Mutating a minibinder against an actinomycete protein

The target was the mycothiol-dependent maleylpyruvate isomerase metal-binding domain-containing protein from Actinomycetes.

Target sequence: MTPELTRLAAELTTVIDDVAAAFGGPADPTLSGELDCDPTTPGHLLCWQYGVRVDHPAAPETTLTTLLPALRRDGWESHDRSTPREQITRFTRDGADFTIHIAGPVTIIGSTRPVPA

Starting minibinder: MKLSFKEIRLLMQFVAIYYLDYPGDEEKLDEAFEYFISDYSDEEKEKLKIYYEYYKEYFKKLQ

A model of the two together, with the target as the first chain:
Amino acid sequence: MTPELTRLAAELTTVIDDVAAAFGGPADPTLSGELDCDPTTPGHLLCWQYGVRVDHPAAPETTLTTLLPALRRDGWESHDRSTPREQITRFTRDGADFTIHIAGPVTIIGSTRPVPA
Amino acid sequence: MKLSFKEIRLLMQFVAIYYLDYPGDEEKLDEAFEYFISDYSDEEKEKLKIYYEYYKEYFKKLQ
Repeated sequence: MTPELTRLAAELTTVIDDVAAAFGGPADPTLSGELDCDPTTPGHLLCWQYGVRVDHPAAPETTLTTLLPALRRDGWESHDRSTPREQITRFTRDGADFTIHIAGPVTIIGSTRPVPA
Repeated sequence: MKLSFKEIRLLMQFVAIYYLDYPGDEEKLDEAFEYFISDYSDEEKEKLKIYYEYYKEYFKKLQ
């Protein structure tokens, strides 16, 4: 992994872990790793993906409402991608993103901005 | 119409979430994927299916 991608991965991991801690339960890592940002053009742009799951979040909708202004102060833009059955909020900053998915459990998965291989 | 990096990454995150929620249940994942792509054009759906199959294989191998 390049030094730039390593730095971006550490930043994203810290943000996602902090967000998961706000939901109160233990967060279980679900995935982490380097991958091609676009699998149809391998070897061009690399991303780091990281995800965690909180099985028993306390008051997840209220927690999300509290997180929104804090994340905006840190430069994240929020976008509602909810369906009738699931609450999904996507956050973007400087080419990085993560999604908070509330469907009983809370799952938080994100990716760094693309970096040349 | 060309898919953006944002749409590709959203699909990847969608597949990861459902893979974790319904391990080993490809029928549920396929149903959720069809719902995810329902608003896209036929041309876009064909491209999304390519990425979807790639991400399914990728997440199966992470077990």

All structures and binding changes came from a model's predictions of each variant's interface, not from measurement.

1. The combination Q13N, I17F and D21N, in the binder's first helix, ranked better than the start and became the working design. The starting binder could not be placed reliably. Now Asn13 hydrogen-bonded to target Gln49 and Asp97, Phe17 lay against target His101, Thr107 and Ile109, and Asn21 hydrogen-bonded to that threonine. No mutation could be credited individually.

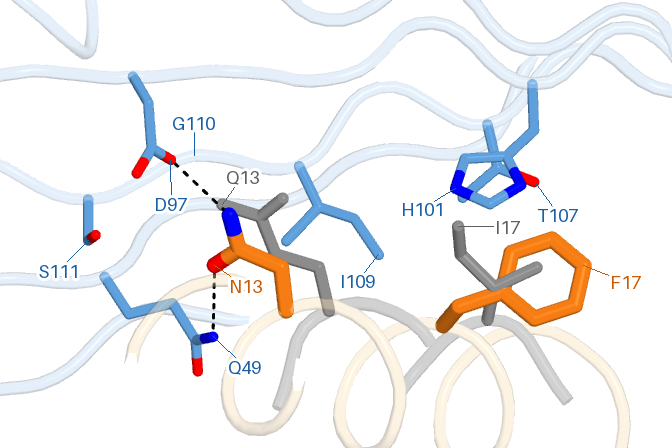
Q13N and I17F, with old side chains gray, new ones orange and target residues blue, including Gln49, Asp97 and His101. In every panel, a dashed line is a polar contact in that particular model; the text counts only contacts that most of the models share.

2. K6D was predicted to improve binding and was kept. Binder Lys6 had only grazed target Arg90, whereas aspartate formed a salt bridge with it. Replacing a like charge with an opposite one probably explained the gain, although binder Asn13 lost its bond to target Asp97.

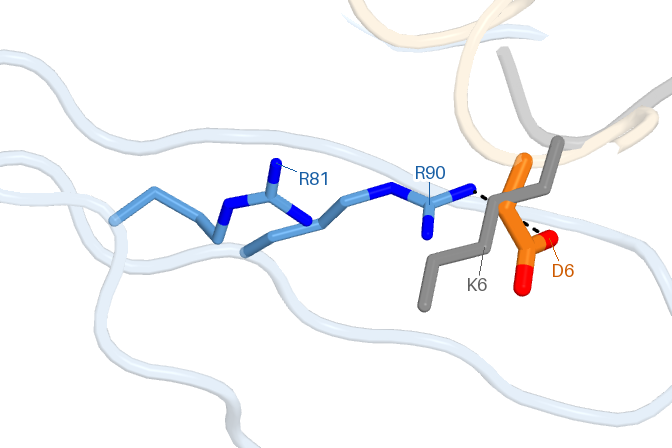
K6D beside target Arg81 and Arg90.

3. A16N underperformed in silico and was dropped. Binder Ala16 had touched target Leu31 and Ile109; asparagine gained a hydrogen bond to target Gln49 but lost the leucine, as did binder Phe59. A small nonpolar group seemed better suited to this hydrophobic spot.

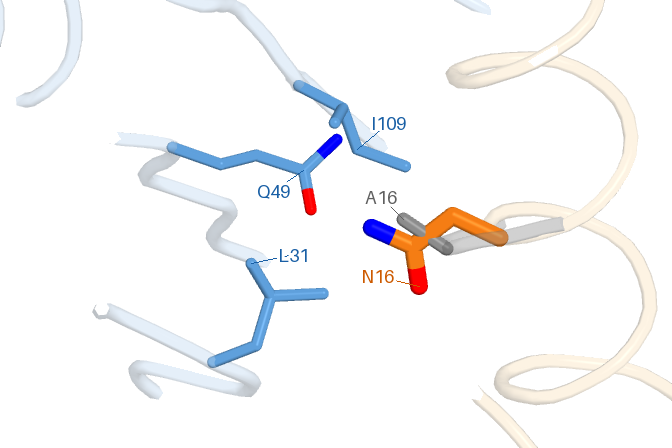
A16N among target Leu31, Gln49 and Ile109.

4. With F17Y, the ranking was essentially unchanged, and the binder retained Phe17. Both rings rested on target His101 and Thr107. Tyrosine also reached target Ile109, but its hydroxyl found no hydrogen bond across the interface, and binder Glu7 lost its salt bridge to target Arg81.

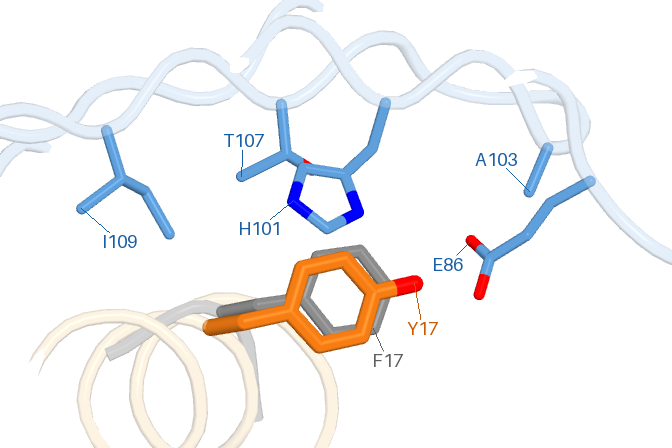
F17Y near target His101, Thr107 and Ile109.

5. L10Y and Y35E together came out ahead in the prediction and were carried forward. Binder Leu10 had touched only target Arg81, while the broader tyrosine also covered target Arg90 and Thr99. On the binder's second helix, Glu35 formed a salt bridge with target Arg85, where Tyr35 had lacked a lasting partner. Either mutation, or both, could have helped.

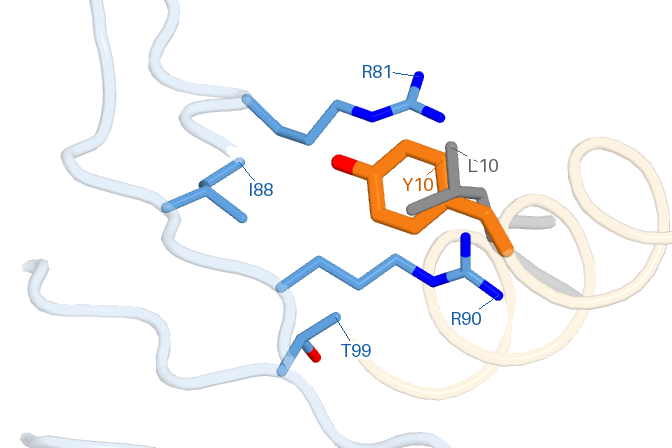
L10Y with target Arg81, Ile88, Arg90 and Thr99.

6. The pair Y51L and Y58N, in the binder's third helix, ranked far worse and was discarded. Tyr51 had hydrogen-bonded to target Asp38 and leaned on target Pro39 and Thr40; leucine kept only the proline. Binder Asn58 still met target Leu35, though a small amide offers less nonpolar surface than a ring. Reduced aromatic packing was a plausible cause.

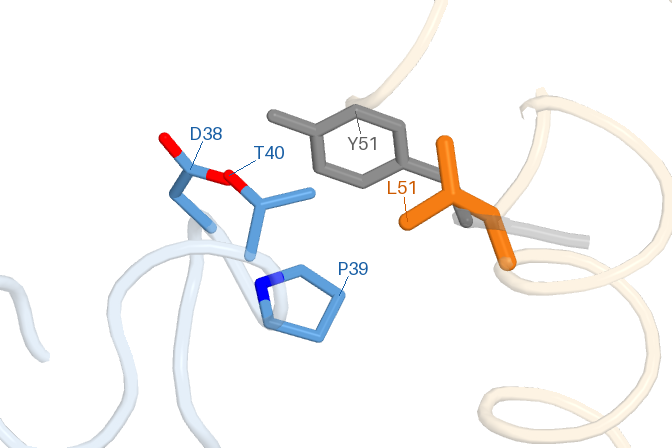
Y51L beside target Asp38, Pro39 and Thr40.

7. D6E, Y10E and N13E were jointly predicted to impair binding and were not kept. Binder position 6 lost its salt bridge to target Arg90, and Glu10 merely brushed that arginine, giving up the tyrosine's broad packing. Binder Glu13 bonded to target Thr99 instead of Gln49 and Asp97, perhaps repelled by the aspartate.

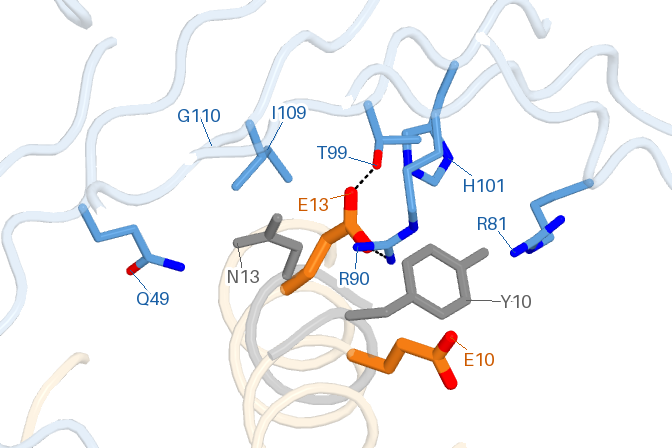
N13E and Y10E near target Gln49, Arg81, Arg90 and Thr99.

8. L20I with Y52F outperformed the working design in silico and replaced it. Binder Ile20 touched target Thr30, Leu31 and Ile109 just as leucine had, and binder position 52 had no stable contact before or after, so the effect may have been indirect. New hydrogen bonds joined binder Asn21 to target Arg53 and binder Tyr55 to the backbone of target Asp36, while the one from binder Tyr51 to target Asp38 disappeared.

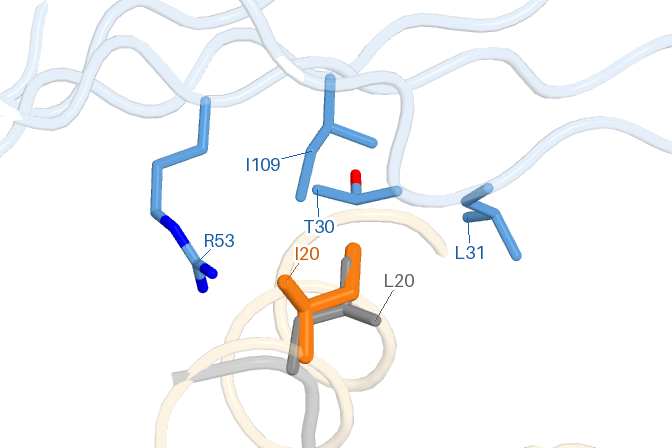
L20I among target Thr30, Leu31, Arg53 and Ile109.

9. Y51F plus E53K came out behind in the prediction, leaving the working design in place. Binder Phe51 preserved the packing against target Pro39 and Thr40, and binder position 53 engaged the target in neither form. Binder Tyr55 lost its backbone bond to target Asp36, but the contacts did not reveal which mutation was responsible.

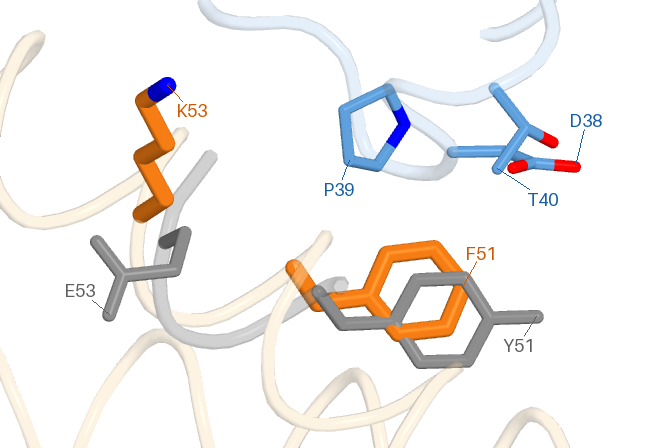
Y51F and E53K, shown with target Asp38, Pro39 and Thr40.

10. R9Q ranked worse and was set aside. Binder Arg9 had formed a salt bridge with target Asp97, packed against target Cys47 and Pro114, and hydrogen-bonded to the target backbone at Gly95, Ser111 and Thr112. Glutamine retained much of the hydrogen bonding but lost the salt bridge and that packing, suggesting that charge and reach mattered here.

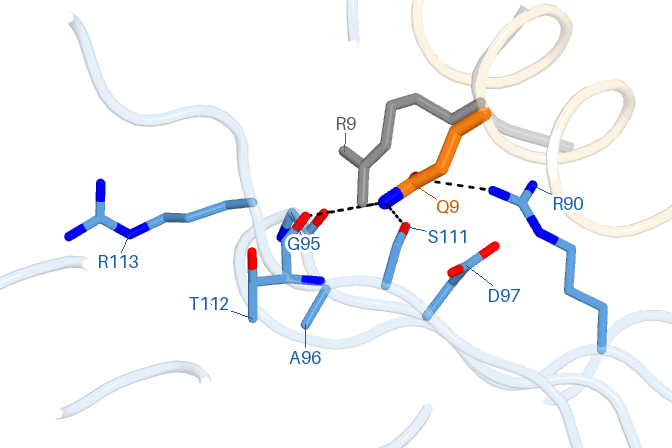
R9Q near target Gly95, Asp97, Ser111 and Thr112.

11. Combining F5E, A16L and F17I was predicted to impair binding severely, and none was retained. Binder Phe5 had rested on target Cys37, Asp38 and Pro114; glutamate held none of them, possibly repelled by the aspartate. Binder Leu16 added target Leu31, and Ile17 exchanged target Thr107 for Thr99 and Ile109. Losing the rings may have outweighed these new contacts.

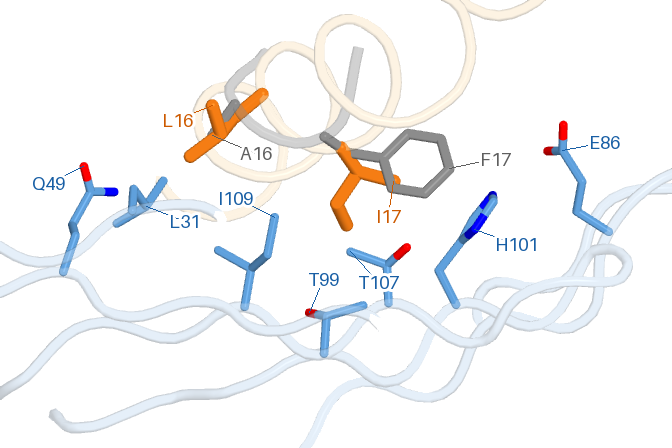
F17I and A16L with target Leu31, Thr99, His101 and Ile109.

12. A variant carrying Y10E and Y51F underperformed badly in silico and was rejected. Binder Glu10 made salt bridges to target Arg81 and Arg90, and Phe51 packed as tyrosine had. However, binder Glu7 and Arg9 lost their bridges to target Arg81 and Asp97, respectively. The new charge pairs apparently came at the expense of existing ones and of the ring's packing at binder position 10.

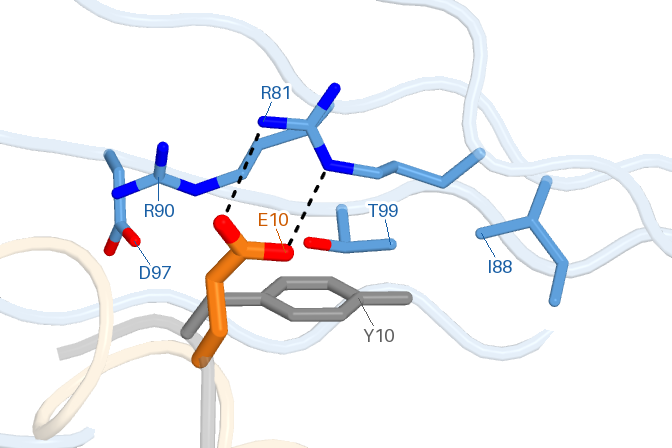
Y10E beside target Arg81, Arg90 and Thr99.

13. R9Q paired with Y51F ranked worse and was not adopted. As in step 10, binder Gln9 gave up the salt bridge to target Asp97, while Phe51 stayed against target Pro39 and Thr40. Since R9Q had fallen behind alone, the missing arginine could account for this result.

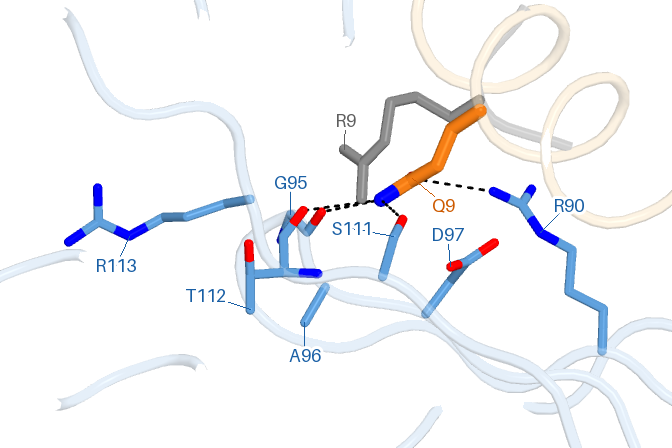
R9Q with target Arg90, Asp97 and Ser111.

14. M12I came out behind in the prediction, so the binder kept Met12. Both side chains touched target Leu35 and Cys37, but with isoleucine, neighbouring binder Asn13 lost its hydrogen bonds to target Gln49 and Asp97. A branched residue in place of flexible methionine may have disturbed the local fit.

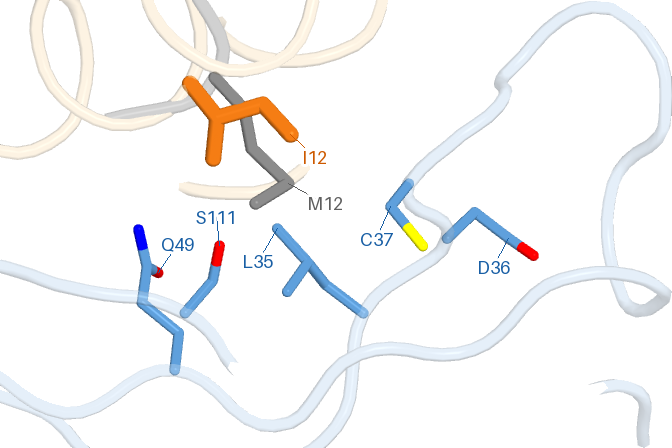
M12I near target Leu35, Cys37 and Gln49.

15. Together, F5T, N13L and N21Y ranked far worse and were dropped. Binder Thr5 lost the phenylalanine's contacts with the target's loops. Binder Leu13 still touched target Gln49 and Asp97, but its side chain could not hydrogen-bond, and Tyr21 replaced bonds to target Arg53 and Thr107 with simple packing against the threonine. Any of these losses could have contributed.

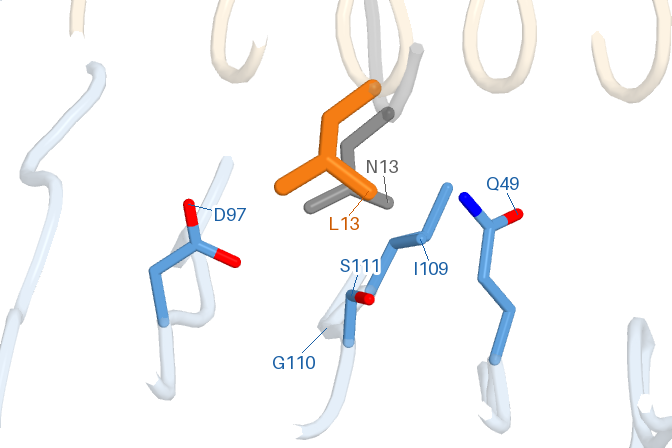
N13L among target Gln49, Asp97 and Ile109.

16. Y10E with F59S came out far behind in the prediction, and the working design stood. Binder Glu10 again paired with target Arg81 and Arg90 while binder Glu7 lost its salt bridge. Serine also gave up binder Phe59's contact with target Gln49. Every variant containing Y10E had underperformed, which pointed toward a preference for tyrosine, although that mutation was never tested alone.

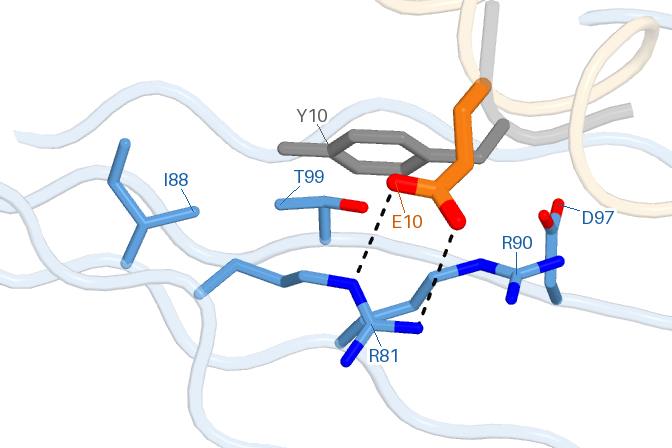
Y10E with target Arg81, Ile88 and Arg90.

The best design overall came from step 8. It carried K6D, L10Y, Q13N, I17F, L20I, D21N, Y35E and Y52F, ranked far better than the start, and had a confidently predicted interface.

Final sequence: MKLSFDEIRYLMNFVAFYYINYPGDEEKLDEAFEEFISDYSDEEKEKLKIYFEYYKEYFKKLQ

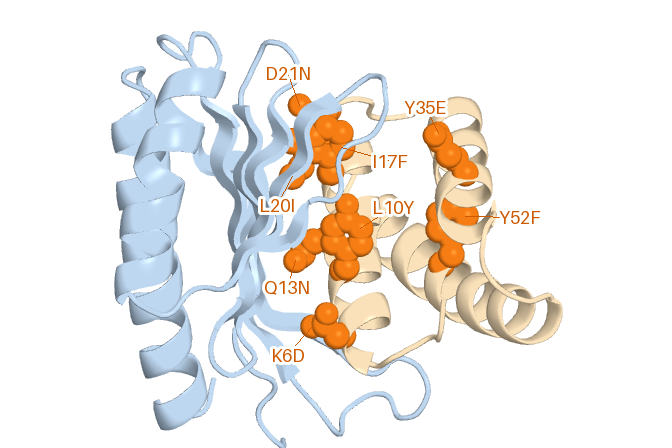
The whole final complex, with the target pale blue, the binder pale orange and side chains that differ from the start as orange spheres.

The predictions favored a binder whose first helix carried most of the interface, matching the target's charges and polar groups. Single mutations supported Asp6 opposite target Arg90 and Arg9 opposite target Asp97, along with flexible Met12 and small, nonpolar Ala16. Binder position 17 accepted phenylalanine or tyrosine about equally.

Combined mutations and modelled contacts gave less direct support to the binder's aromatic Phe5 and Tyr10, hydrogen-bonding Asn13 and Asn21, and hydrophobic Ile20, and to its Glu7 and Glu35 facing target Arg81 and Arg85. On the binder's third helix, the favored design kept Tyr51, Tyr54, Tyr55 and Tyr58 along the target stretch from Glu34 to Thr40, with Phe59 against target Gln49. The predictions argued against variants that traded interface rings for smaller or acidic side chains, or that broke binder Asn13's bond to target Gln49, even when new salt bridges appeared in return.